Interviewer: An aspartate on one of the target's helices sits between two arginines of the starting binder. The target is a ferritin-like, starvation-inducible DNA-binding protein from the Terrabacteria group.

Its sequence is: MNNQLHNGLNQQVANLATLFTKLHHFHWFIEGKGFFTLHEKFESLYDEVNELYDAFAERLIIIGGKPASTLSAYLKLTTLKETETLDSKLMVDELVDDLKQLVTEFKALTKESQSQEDEQTADMLIGAVASFEKHIWMFSAFNK

The 78-residue minibinder starts as: MKRQLEKLEKRLWKRLKKLRKKVRRKLKAGEDVRKNKKAARMVDKARRKIQLALYLGWPEEEKREVLREARRVAKKVM

How do they meet?

Designer: Every structure and binding outcome here is computed, and none is measured. That aspartate is the target's Asp123, paired with Arg20 and Arg24 on binder helix 1. Binder helix 2 follows an acidic stretch of the target, from Glu48 to Glu58, and reaches its hydrophobic Ile61 and Ile62. Each step makes swaps in the template, meaning the best binder so far.

Interviewer: What comes of p.Leu27Ile, p.Gln51Arg and p.Leu52Val together?

Designer: Predicted affinity decreases sharply. In the template, Leu27 rests against target Ala130 and Lys134, Gln51 hydrogen-bonds to target Gln120, and Leu52 covers the two isoleucines. The variant has no reliable placement. Beta-branched side chains may fit these helical sites poorly, but no single swap can be blamed.

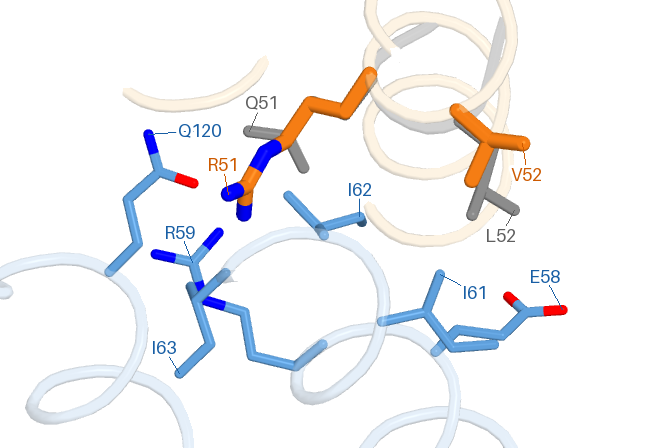
The p.Gln51Arg and p.Leu52Val swaps on the template's pose, with old side chains gray, new ones orange, and target residues including Ile61, Ile62 and Gln120 blue. In every panel, a dashed line is a polar contact in that particular model; the description keeps to bonds found in a majority of the models.

Interviewer: And p.Arg20Leu, in helix 1?

Designer: It is predicted to be strongly deleterious. Arg20 forms a salt bridge with target Asp123 and lies against Met124. Leucine offers hydrocarbon but no charge, which may be why no convincing complex emerges.

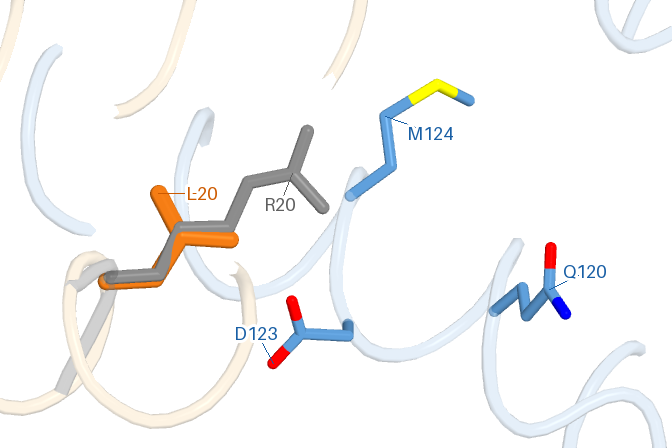
The p.Arg20Leu swap on the template's pose, beside target Gln120, Asp123 and Met124.

Interviewer: What about p.Arg41Phe with p.Glu62Met?

Designer: The pair is predicted to improve binding, and both enter the template. On helix 2, Arg41 leans only on target Glu51, whereas phenylalanine reaches the target's Glu48, Glu51 and Leu52. Binder position 62, in helix 3, makes no lasting contact either way, so broader packing by the ring is the likelier cause, though this step doesn't isolate it. Meanwhile, Arg24 loses its bridge to target Asp123.

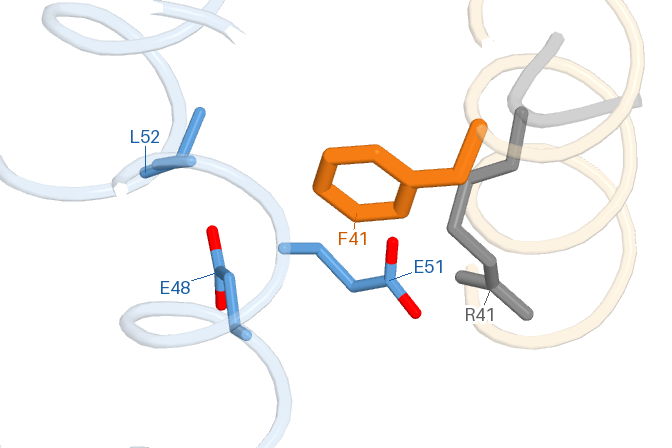
The p.Arg41Phe swap beside target Glu48, Glu51 and Leu52.

Interviewer: How does p.Phe41Arg fare alongside p.Arg47Met?

Designer: Predicted affinity is about unchanged, so the template stays. Position 41 falls back to touching target Glu51 alone, and Met47 only grazes target Gln120, to which Arg47 hydrogen-bonds. Elsewhere, binder Glu9 gains a hydrogen bond to Gln120 and Arg24 recovers its bridge. Gains and losses may cancel.

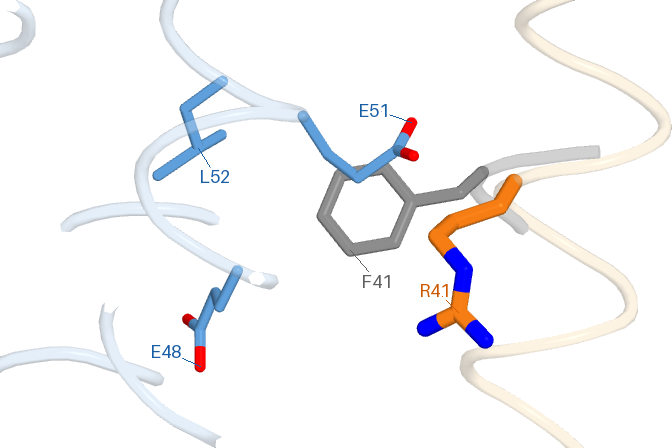
The p.Phe41Arg swap with target Glu48, Glu51 and Leu52.

Interviewer: What does p.Tyr55Lys do in helix 2?

Designer: It is predicted to impair binding severely. Tyr55 lies against target Ile61, and with lysine the binder cannot be placed with confidence. In this template, losing the ring or adding a charge to an already very positive helix may be costly.

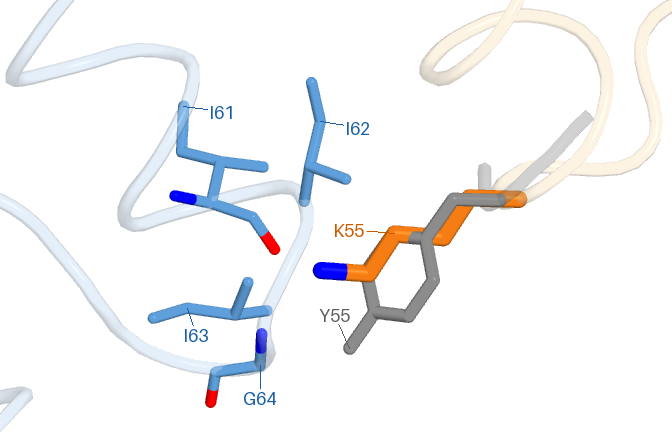
The p.Tyr55Lys swap on the template's pose, near target Ile61 through Gly64.

Interviewer: And p.Trp13Phe with p.Lys49Tyr?

Designer: There is a large decrease in predicted affinity. Trp13, on helix 1, spreads across target Glu119, Gln120 and Asp123, while Lys49 has no stable partner on the target. The variant's docking is uncertain. A smaller ring at 13 could cover too little, but the swaps aren't separated.

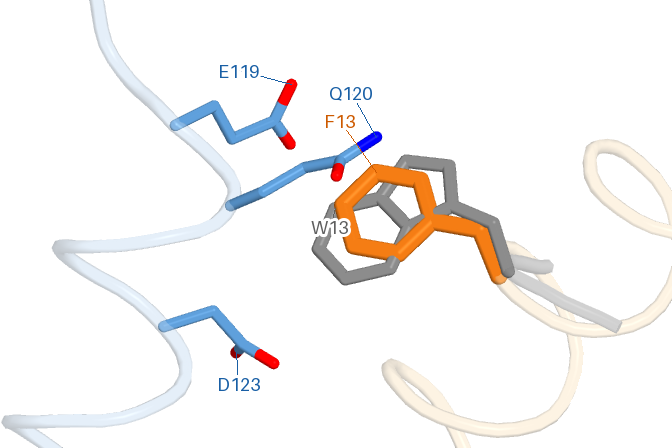
The p.Trp13Phe swap beside target Glu119, Gln120 and Asp123.

Interviewer: Take p.Trp13Tyr, p.Lys17Arg and p.Tyr55Arg. What happens?

Designer: Together they are predicted to be highly deleterious. They alter both aromatic contacts just described, along with Lys17, which pairs with target Glu119. With no dependable pose, I can't apportion the loss.

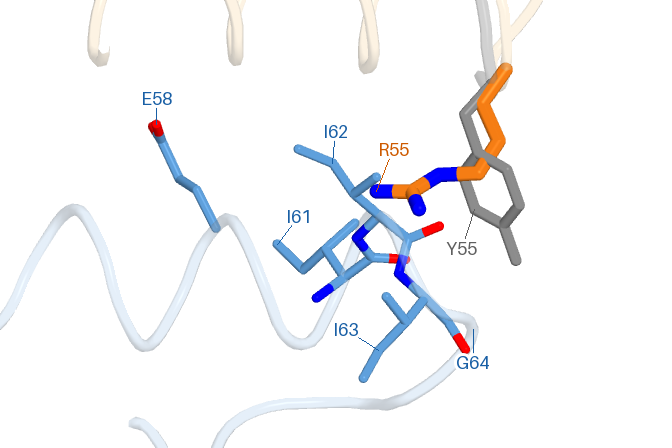
The p.Tyr55Arg swap on the template's pose, near target Glu58, Ile61 and Ile62.

Interviewer: How about p.Arg20Glu, p.Leu27Ser and p.Arg48Lys?

Designer: Predicted affinity drops steeply, and no clear binding mode remains. Glu20 would face target Asp123 with a like charge, and serine would give up most of Leu27's packing. Binder Arg48 bridges target Asp54 and Glu58 while touching Ala55 and Ile62, a spread that lysine may not match. Any of these could contribute.

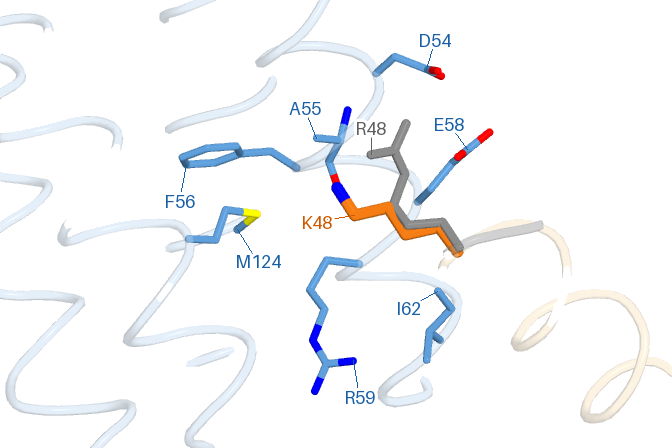
The p.Arg48Lys swap on the template's pose, with target Asp54, Ala55, Glu58 and Ile62.

Interviewer: What does p.Arg47Met do alone?

Designer: It is predicted to be beneficial and is carried forward. Position 47 gives up its hydrogen bond to target Gln120, binder Glu9 gains one, and Arg24 again bridges target Asp123. In the starting design, Arg47 sits close to target Arg59, so relief of repulsion may help too. This variant differs from the earlier neutral one only in having Phe41 instead of arginine, which supports a contribution from that ring.

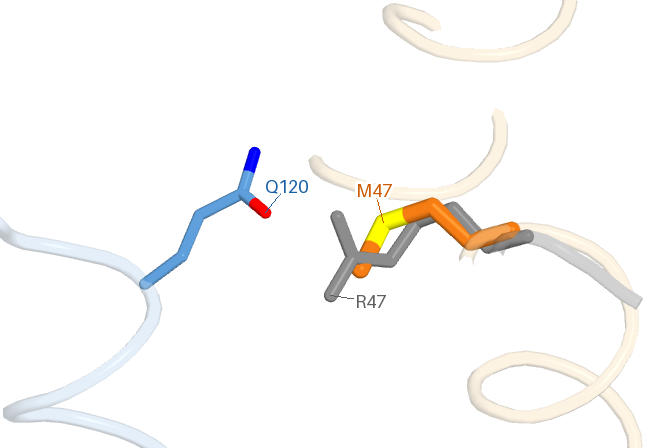
The p.Arg47Met swap beside target Gln120.

Interviewer: And p.Asp44Ser, p.Met47Asp and p.Tyr55Lys, all in helix 2?

Designer: Predicted affinity increases, and all three join the template. Their own contacts explain little. Ser44 loses a faint touch on target Ala55, Asp47 skims Gln120, and Lys55 only brushes Ile61, Ile62 and Gly64. Elsewhere, binder Lys45 gains a salt bridge to target Glu51, and binder Gln51 a hydrogen bond to target Arg59.

The same p.Tyr55Lys is predicted to be very damaging alone on an earlier template, so its effect seems to depend on context. Having aspartate instead of arginine at 47 may make the extra positive charge tolerable.

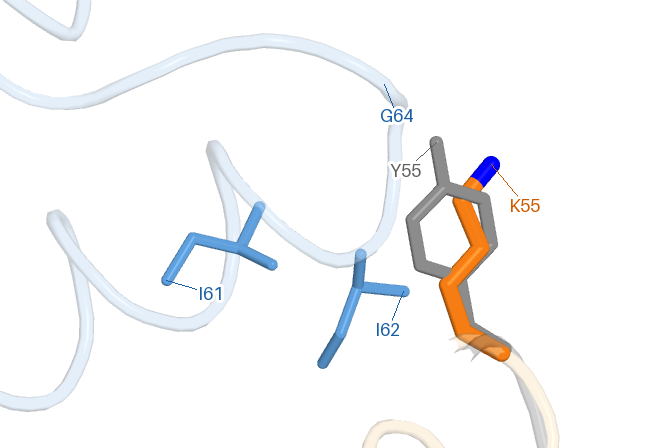
The p.Tyr55Lys swap beside target Ile61, Ile62 and Gly64.

Interviewer: What about p.Trp13Tyr by itself?

Designer: That swap is predicted to impair binding. Tyrosine keeps the contact with target Gln120 but not those with Glu119 and Asp123. The binder's Glu9 hydrogen bond and Lys17 salt bridge also disappear, suggesting that the larger indole helps seat its neighbours.

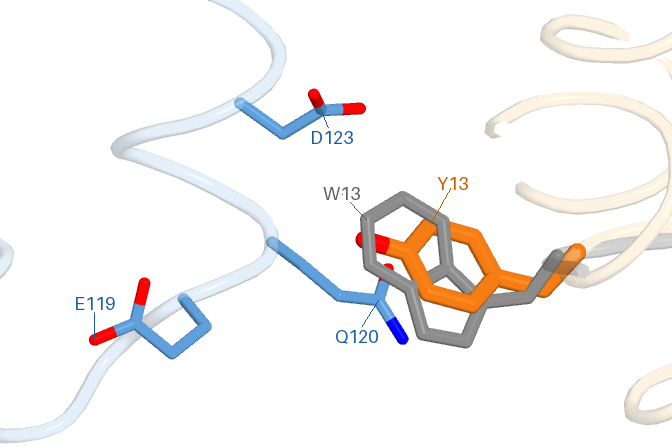
The p.Trp13Tyr swap with target Glu119, Gln120 and Asp123.

Interviewer: How does the binder respond to p.Leu52Phe?

Designer: With a large loss of predicted affinity. Phenylalanine meets target Glu58, Ile61 and Ile62, just as leucine does, but binder Leu56 comes away from Ile61. The bulkier ring may hold the helix off the surface, although the contacts hardly explain so large an effect.

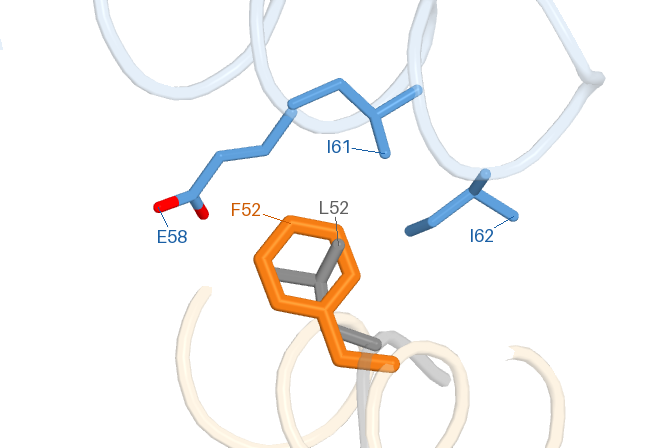
The p.Leu52Phe swap beside target Glu58, Ile61 and Ile62.

Interviewer: And p.Arg24Lys with p.Leu27Phe?

Designer: They are predicted to impair binding greatly. Besides bridging target Asp123, Arg24 lies along Ile126 and Ala130, next to the binder's Leu27. The variant has no trustworthy pose. Lysine's shorter reach or phenylalanine's bulk could be responsible.

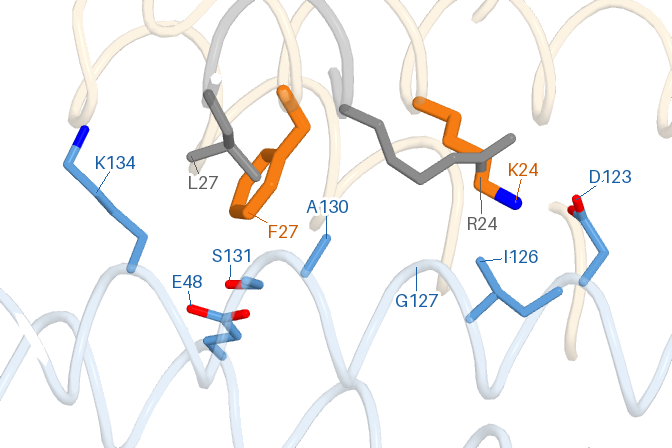
The p.Arg24Lys and p.Leu27Phe swaps on the template's pose, near target Asp123, Ile126, Ala130 and Lys134.

Interviewer: What follows from p.Glu61Lys?

Designer: It is predicted to be neutral and isn't kept. This helix 3 position has no steady contact with the target in either form, which probably explains why reversing its charge matters so little.

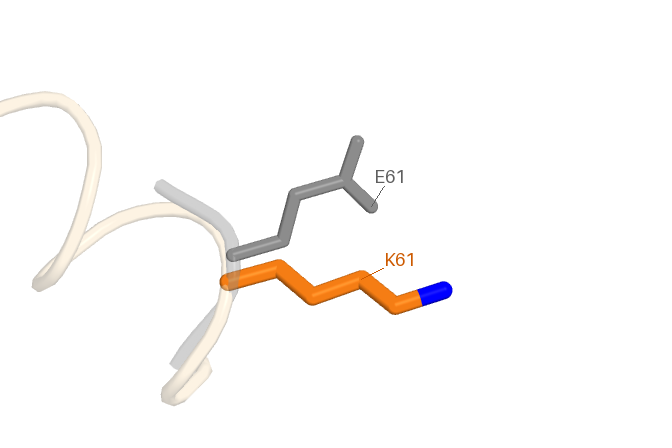
The p.Glu61Lys swap, with no target residue near enough to draw.

Interviewer: And p.Lys37Val, in helix 2?

Designer: Predicted affinity decreases greatly. Lys37 makes a salt bridge to target Glu48 and a hydrogen bond to Ser131, linking two target helices. Valine holds neither, and the binder also loses Arg24's bridge and Leu56's packing. The long, charged side chain appears to anchor the pose.

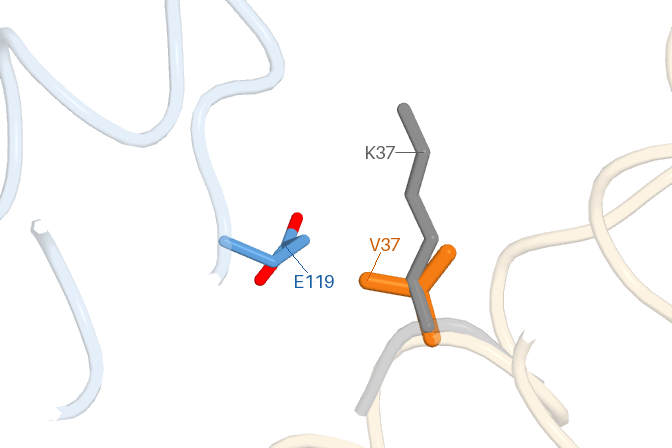
The p.Lys37Val swap, with the old binder laid onto the new pose and target Glu119 drawn.

Interviewer: What about p.Arg24Ala with p.Lys37Thr?

Designer: This step is predicted to be strongly deleterious. Neither short side chain keeps hold of the target, so their bridges to its Asp123 and Glu48 are gone. That fits a need for reach and positive charge, without showing each swap's share.

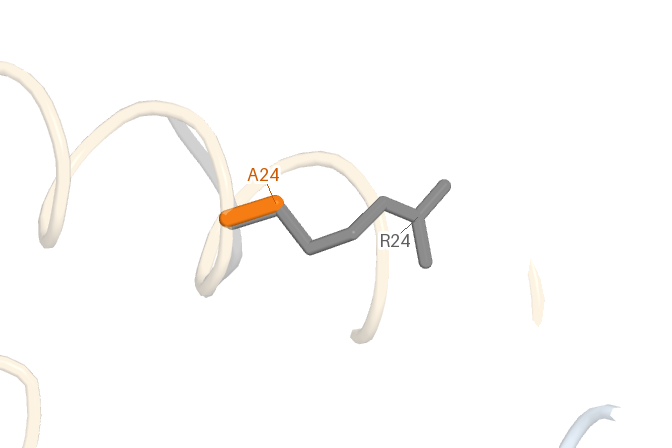
The p.Arg24Ala swap, with the old binder laid onto the new pose and no target residue near enough to draw.

Interviewer: How do p.Phe41Arg, p.Asp47Met and p.Lys55Ala fare?

Designer: They are predicted to impair binding heavily. Arg41 gains a salt bridge to target Glu51 but gives up the ring's wider packing, while Met47 and Ala55 scarcely reach the target. Binder Arg48 gains packing against Glu58 and loses it against Ile62, Arg20 leaves target Met124, and Lys37 loses its bridge to Glu48. The new salt bridge apparently cannot offset those losses.

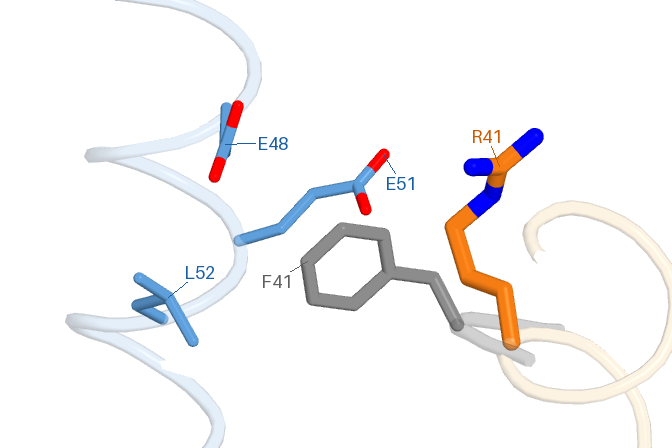
The p.Phe41Arg swap near target Glu48, Glu51 and Leu52.

Interviewer: Which design comes out best?

Designer: The template carrying p.Arg41Phe, p.Asp44Ser, p.Arg47Asp, p.Tyr55Lys and p.Glu62Met relative to the start. Its predicted binding is far better than the starting design's, and its interface is modelled with confidence.

Its sequence is: MKRQLEKLEKRLWKRLKKLRKKVRRKLKAGEDVRKNKKAAFMVSKADRKIQLALKLGWPEEMKREVLREARRVAKKVM

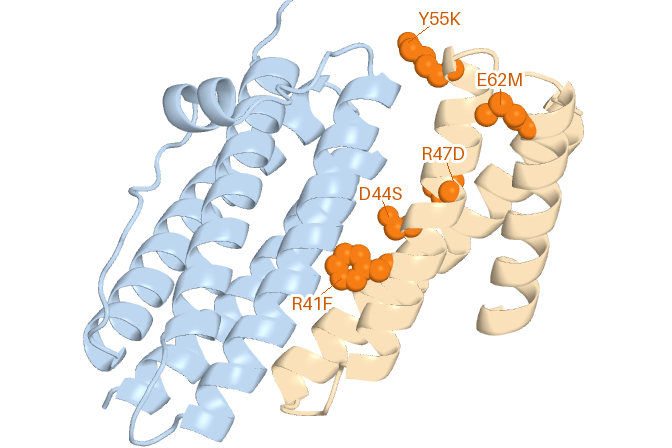
The whole final complex, with the target pale blue, the binder pale orange and side chains that differ from the start as orange spheres.

Interviewer: So what does this target want from a binder?

Designer: The predictions favor long, positive side chains facing its acids: Arg20 and Arg24 at target Asp123, Lys37 at Glu48, and Arg48 at Asp54 and Glu58, with Lys17 and Lys45 adding further bridges. Among these, single swaps give the clearest support to Arg20 and Lys37.

They also favor packing groups of the right size. That means a broad Trp13 over target Glu119, Gln120 and Asp123, an aromatic Phe41 reaching the target's Leu52, and binder leucines at 27, 52 and 56, the latter two against Ile61. Binder Glu9 and Gln51 supply hydrogen bonds to target Gln120.

They disfavor removing the anchoring charges, shrinking the ring at 13, putting phenylalanine at 52, and keeping arginine at 47, near target Arg59. Lysine at 55 is accepted only alongside Ser44 and Asp47 among the variants tried, so the predictions favor keeping those three together.